The binder covers a patch of dihydrofolate reductase from a Berkelbacteria bacterium, where a helix rich in glutamate, leucine and threonine lies beside a strand and its neighbouring loop. All structures and effects on binding here are computed predictions, not measurements.

Target sequence: MRVSLIAAIDRNRLIGKTGGDFGLPWDLPDDRKYFKDHTVGKPMIEGRKTYEATKKLLPNRTTIIVTRDRNFLVEGALIAHSVDEALELAQTEALTLGVDEIMVSGGGQIFTALLPKADRLYLTEIDGEFAGDAYFPKFDRSEWTEVVRTHHPTNDRHAYAFDFAIYDRVTPSA

Starting minibinder, 76 residues: MDFEDMSDEELEAFLEAMLEAASQSREAIRAYLAILVEAFRRAERRGNSRIVRFIRRLLRRARRRYRRFFRFWRRR

This is the structural model for those sequences.
Amino acid sequence: MRVSLIAAIDRNRLIGKTGGDFGLPWDLPDDRKYFKDHTVGKPMIEGRKTYEATKKLLPNRTTIIVTRDRNFLVEGALIAHSVDEALELAQTEALTLGVDEIMVSGGGQIFTALLPKADRLYLTEIDGEFAGDAYFPKFDRSEWTEVVRTHHPTNDRHAYAFDFAIYDRVTPSA
Amino acid sequence: MDFEDMSDEELEAFLEAMLEAASQSREAIRAYLAILVEAFRRAERRGNSRIVRFIRRLLRRARRRYRRFFRFWRRR
């Protein structure tokens, strides 16, 4: 069972902006497709703040929302009150679905809590600097191997160039 | 839970019998799901495809039960 974090980050590891449209300071259609392609059909863990940025559940995946608010409910989502509970639920959902990957889609607090347990990072590295208030945690690059990097240039629909990068944890514990 | 001393038939009966009792609380169903995950991993390591399919079916039945503790649905 692989635990994977998926995020788009700017040069300073920015991932979002409180109060921004959809929680993001950029508009990158091909990154939205990349996100969909890697999360569809899988358990997906996110924090309540990330859910509230759109207030919509993305279709065709099992969404697990993490919050300490025991009264928080979203029809169609699983609600976990800790990241450990979220991982337990995600493991059982993955086994039920016959999939071998659990996706973690943010936000910053959830990434920070789950980075120690992650086996893979899907990072869209945007060539730009944006204003915002949510960040991907710093990680020790010596603990990770870049296994894929695909460059995406600017075009008519993308004002910023970016790379799709995949990092695997070096020598996962046995 | 130590499954090494159970026959396949004993394991199936044990896991099936626990589902109803485990459905009584959030804590009980979490413990039951952990047992199912461990039993599934054991069956995979042993190449026991029949038990793997059984546990996956049981996970689907359990899933309908545990979702009432971890999601909202209308009571109408």

Each mutant is made from, and compared with, the reference: the best design so far, initially the starting one. Residues belong to the binder unless marked as the target's.

## Mutant 1

Q: Is a mutant with arginine 41 to leucine, leucine 59 to tryptophan and arginine 71 to phenylalanine expected to keep, gain or lose binding?

A: It is expected to lose a great deal. In the reference, Leu59 in helix 3 rests against target Leu95, while both arginines only graze the target. The mutant cannot be placed reliably. Tryptophan may be too bulky, but any of the three substitutions could be responsible.

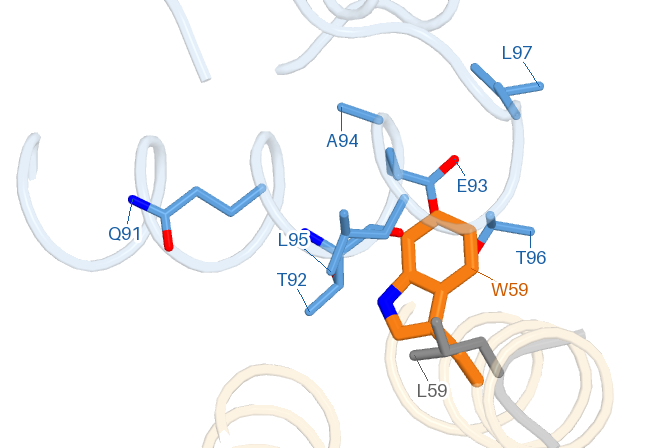
Leucine 59 to tryptophan, overlaid on the reference pose, with the old side chain gray, the new one orange and target residues, including Thr92 and Leu95, blue. Only one of the repeated predictions is pictured each time, with dashes for its possible hydrogen bonds; some don't hold up in repeat predictions, and the text doesn't count them.

## Mutant 2

Q: Does the leucine 59 to asparagine mutant retain less affinity than the reference?

A: Yes, it is predicted to retain far less, and no dependable binding arrangement emerges. Asparagine is close to leucine in size but polar, so the contact with target Leu95 probably needs a nonpolar partner.

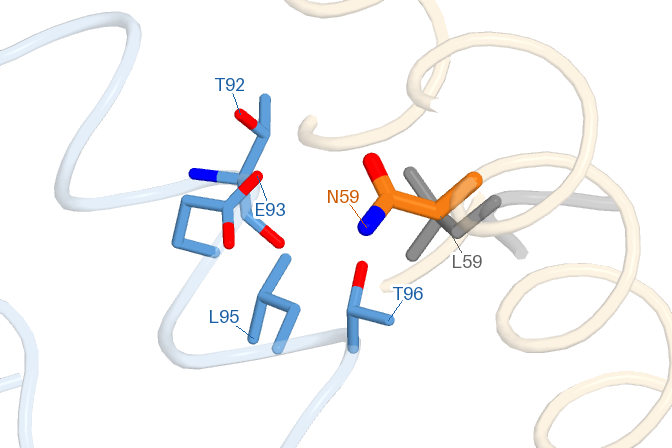
Leucine 59 to asparagine, overlaid on the reference pose near target Thr92 and Leu95.

## Mutant 3

Q: Is combining leucine 59 to alanine, phenylalanine 70 to valine and phenylalanine 72 to tryptophan affinity-enhancing, affinity-reducing or neutral?

A: Affinity-reducing, by prediction. In the reference, loop residue Phe70 lies against target Glu85 and Leu89, and Phe72 against target Leu73. With Leu59 also shortened, three packing sites change at once, and the mutant's placement is uncertain.

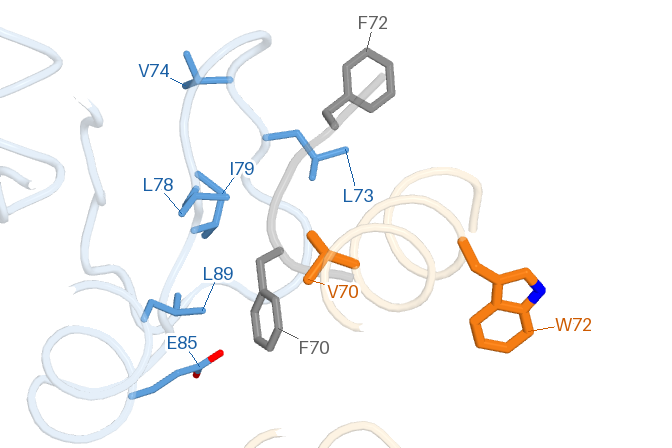
Phenylalanine 70 to valine and phenylalanine 72 to tryptophan, near target Leu73, Ile79 and Leu89.

## Mutant 4

Q: After arginine 30 to histidine and arginine 60 to methionine, does the binder bind more or less avidly?

A: Much less avidly in the prediction, with no convincing complex. Arg30 in helix 2 forms salt bridges with target Glu85 and Glu88, whereas Arg60 only brushes target Thr96. A shorter, mostly neutral histidine would probably forfeit those bridges, though its effect is not isolated.

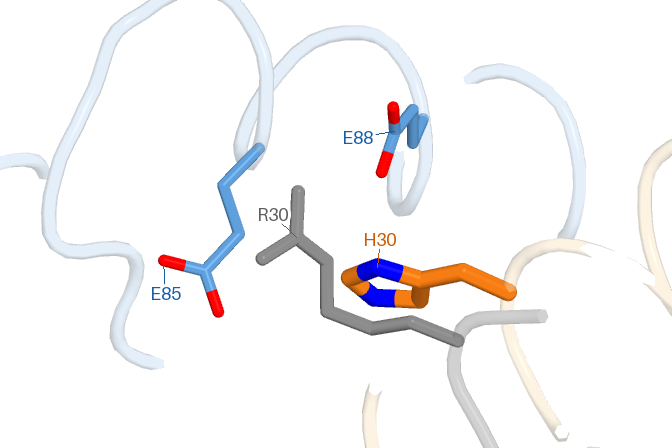
Arginine 30 to histidine, beside target Glu85 and Glu88.

## Mutant 5

Q: True or false: leucine 59 to alanine, arginine 67 to valine and phenylalanine 70 to valine would together boost affinity?

A: False; predicted affinity goes down. The substitutions shrink two packing side chains and remove the charge that pairs Arg67 with target Glu93. Without a trustworthy structure or separate tests, their contributions remain unclear.

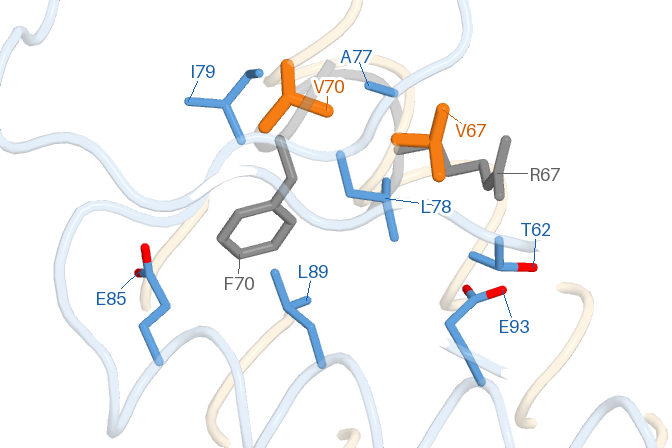
Phenylalanine 70 to valine and arginine 67 to valine, overlaid on the reference pose near target Leu78, Leu89 and Glu93.

## Mutant 6

Q: Would arginine 30 to tyrosine with leucine 59 to tyrosine make a stronger or weaker candidate?

A: A far weaker one, as modelled, with no well-defined placement. Tyrosine cannot reproduce Arg30's salt bridges, and at position 59 its ring may crowd target Leu95. Either could explain the loss.

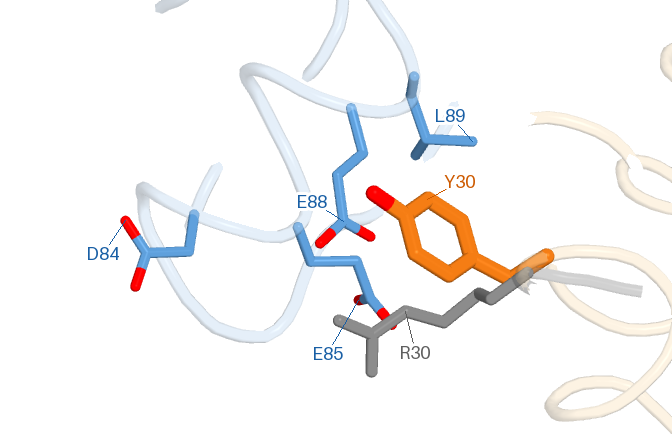
Arginine 30 to tyrosine, overlaid on the reference pose near target Glu85 and Glu88.

## Mutant 7

Q: With leucine 36 to histidine and arginine 67 to valine, should the binder keep, gain or lose binding?

A: It is expected to gain, and this mutant becomes the reference. Position 67 trades its salt bridge with target Glu93 for packing against target Leu78, a natural partner for valine. Leu59 adds a contact with target Thr92, while Tyr66 leaves target Leu89. Position 36 has no consistent target contact before or after, but may contribute indirectly.

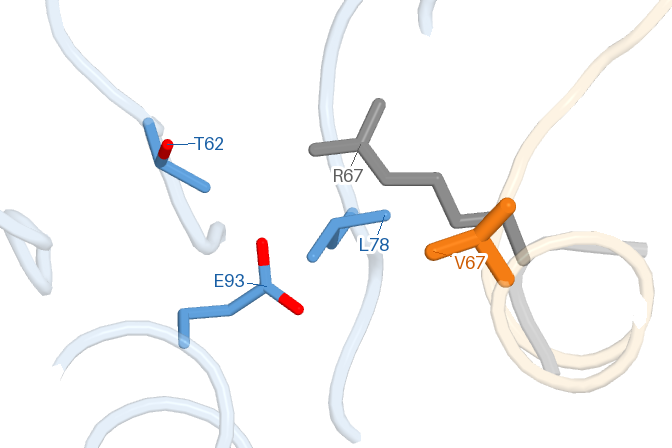
Arginine 67 to valine, with target Thr62, Leu78 and Glu93.

## Mutant 8

Q: Does the arginine 56 to isoleucine mutant retain less affinity than the reference?

A: No, it is predicted to hold more, and the substitution is carried forward. Arg56 hydrogen-bonds to the backbone of target Leu95, a residue Ile56 only skims, so that bond appears dispensable. Val37 gains packing against target Gln91, suggesting that the binder settles a little differently.

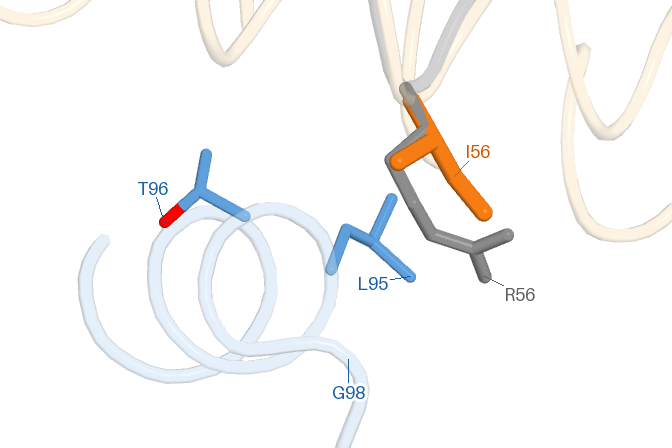
Arginine 56 to isoleucine, near target Leu95, Thr96 and Gly98.

## Mutant 9

Q: Is isoleucine 56 to glutamine with arginine 60 to lysine affinity-enhancing, affinity-reducing or neutral?

A: It is computed to be affinity-reducing. In the current reference, Arg60 lies against target Thr96 and hydrogen-bonds to its backbone. Lys60 keeps only the packing. Gln56 gains a hydrogen bond to the backbone of target Leu95, which apparently does not compensate.

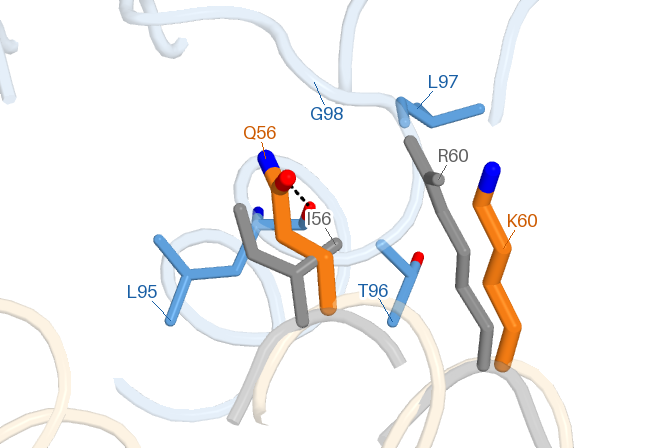
Arginine 60 to lysine and isoleucine 56 to glutamine, near target Leu95 and Thr96.

## Mutant 10

Q: After leucine 33 to methionine and alanine 34 to arginine, is binding more or less avid?

A: Far less avid, by prediction, and the binder's position becomes uncertain. In the reference, Leu33 meets target Thr92, while Ala34 makes no regular target contact. A large, charged residue at 34 might disturb the binder's own packing, but this pair cannot establish that.

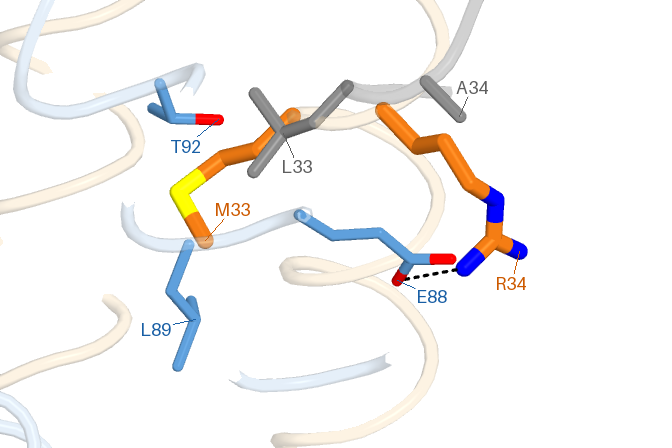
Leucine 33 to methionine and alanine 34 to arginine, near target Glu88, Leu89 and Thr92.

## Mutant 11

Q: True or false: leucine 59 to alanine alone would boost affinity?

A: False; predicted affinity drops sharply. Ala59 still touches target Leu95 but no longer reaches target Thr92, and Val67 loses target Leu78. A new hydrogen bond from His36 to target Thr92 and renewed packing of Tyr66 against target Leu89 do not rescue it. Leucine's reach seems important.

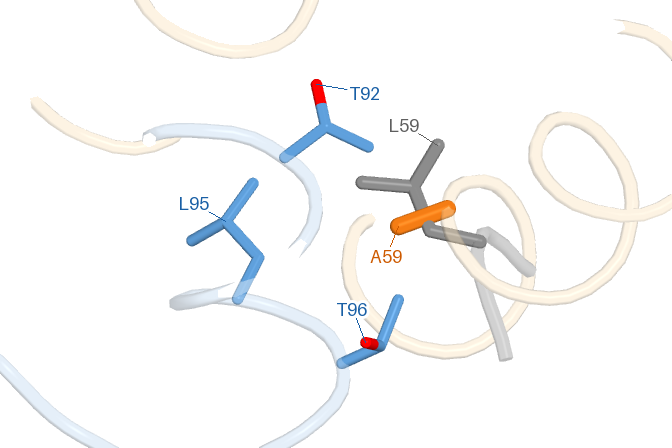
Leucine 59 to alanine, with target Thr92, Leu95 and Thr96.

## Mutant 12

Q: Would phenylalanine 69 to valine make a stronger or weaker candidate?

A: Much weaker, according to the prediction. Neither side chain at this loop position consistently touches the target. Val37 loses its contact with target Gln91, but the contacts do not readily explain so large a drop.

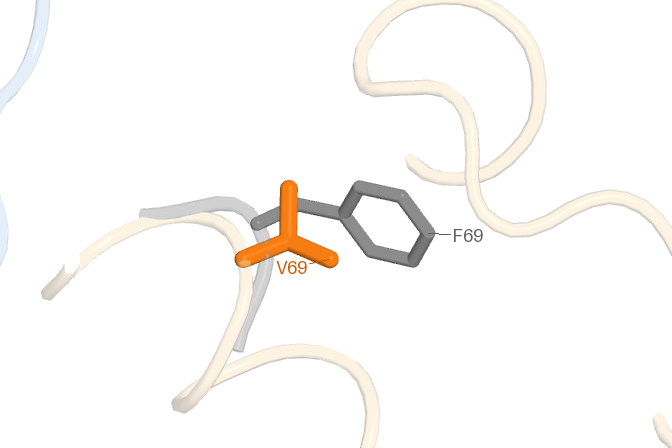
Phenylalanine 69 to valine, with no target residue near enough to draw.

## Mutant 13

Q: Is arginine 60 to lysine alone expected to keep, gain or lose binding?

A: It is expected to lose heavily. Lysine preserves the charge and the packing against target Thr96 but misses the backbone hydrogen bond, and Val37 parts from target Gln91. Arginine's longer reach and branched hydrogen-bonding tip probably supply something that charge alone cannot.

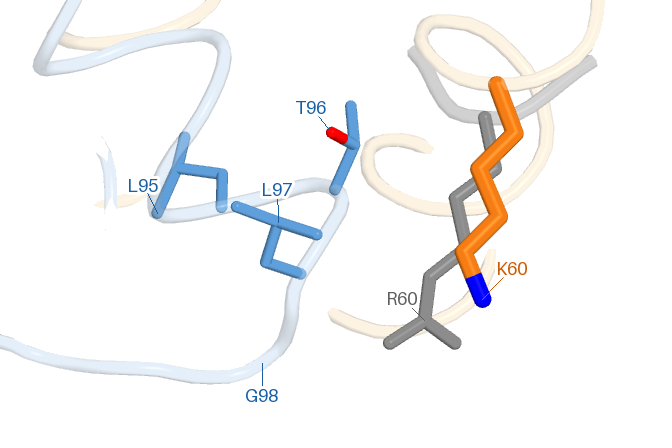
Arginine 60 to lysine, near target Leu95, Thr96 and Leu97.

## Mutant 14

Q: Does arginine 60 to asparagine with phenylalanine 70 to serine leave less affinity than the reference has?

A: Yes, far less is predicted, and no reliable complex emerges. Phe70 nestles against target Leu78, Glu85 and Leu89 while its backbone hydrogen-bonds to that of target Ile79. Serine probably cannot fill this space, and Asn60 may fall short of target Thr96. The two effects are not separated.

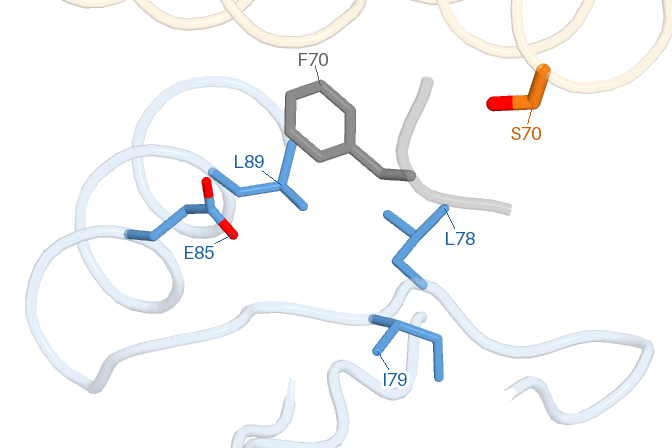
Phenylalanine 70 to serine, overlaid on the reference pose near target Leu78, Ile79, Glu85 and Leu89.

## Mutant 15

Q: Is combining serine 7 to threonine, leucine 33 to methionine and isoleucine 56 to glutamine affinity-enhancing, affinity-reducing or neutral?

A: Affinity-enhancing, as computed, and all three enter the reference. Where Leu33 meets only target Thr92, the longer, flexible Met33 also reaches target Glu88 and Leu89. Tyr66 gains a hydrogen bond to target Thr96. Position 7 still lacks a consistent contact, and Gln56 only grazes target Leu95 and Gly98. Methionine is a plausible but unproven contributor, which would point to Arg34 as the problem in mutant 10.

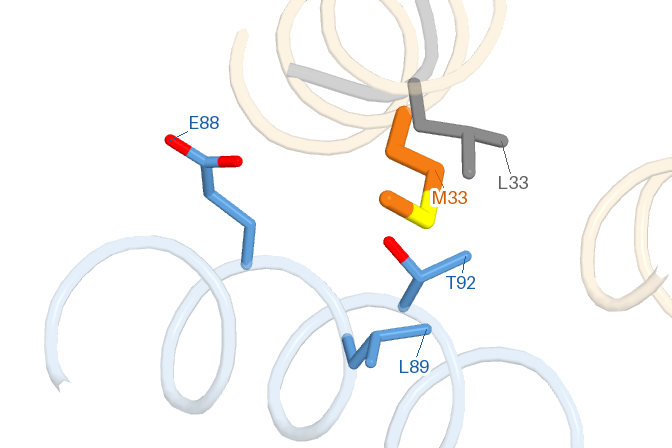
Leucine 33 to methionine, with target Glu88, Leu89 and Thr92.

## Mutant 16

Q: After glutamine 24 to glycine, arginine 65 to glutamine and tryptophan 73 to asparagine, does the binder bind more or less avidly?

A: Much less avidly, as modelled, with no secure placement. None of the original residues consistently touches the target, so contacts offer no explanation. Glycine may loosen helix 1, or the other substitutions may weaken the fold.

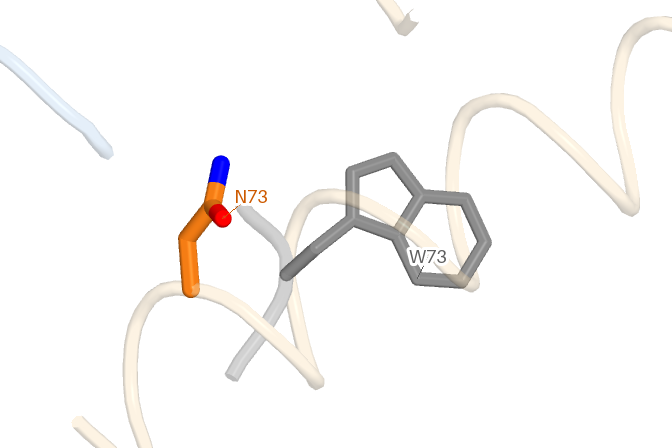
Tryptophan 73 to asparagine, with no target residue within drawing range.

## The resulting design

Mutant 15 is the best overall, with a confidently modelled interface and much better predicted binding than the start. It carries serine 7 to threonine, leucine 33 to methionine, leucine 36 to histidine, arginine 56 to glutamine and arginine 67 to valine.

Final sequence: MDFEDMTDEELEAFLEAMLEAASQSREAIRAYMAIHVEAFRRAERRGNSRIVRFIQRLLRRARRRYVRFFRFWRRR

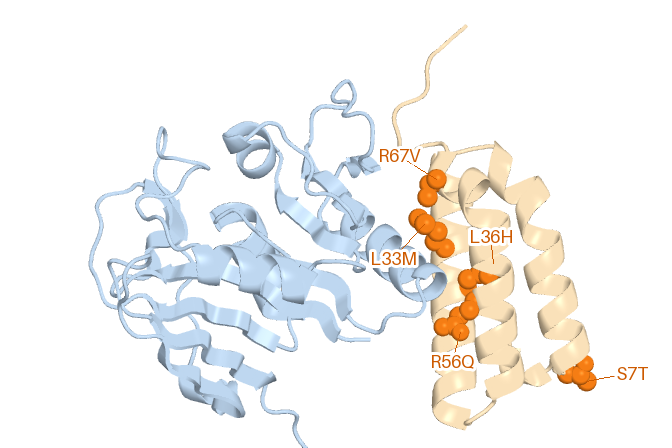
The final complex, with the target pale blue, the binder pale orange and side chains that differ from the start as orange spheres.

## What this target wants

The predictions favor nonpolar packing along the target's helix: Met33, Val37, Phe40 and Leu59 together cover target Leu89, Gln91, Thr92 and Leu95. Beside them, Val67 and Phe70 cover target Leu78, Phe70 pairs its backbone with target Ile79, and Phe72 meets target Leu73.

Around this core, they favor long, charged or hydrogen-bonding side chains. Arg26, Arg30 and Arg63 engage target Glu85, Glu88 and Glu93 between them. Arg60 bonds to the backbone of target Thr96, and Tyr66 to target Glu93 and Thr96. Several of these positions are never varied, so their roles rest on modelled contacts alone.

The predictions argue against a small or polar residue at 59, lysine at 60 and valine at 69, even though Phe69 has no regular target contact. Less certainly, because the evidence comes from combined substitutions, they also disfavor aromatics at 59, arginine at 34, losing the charge at 30 and shrinking Phe70.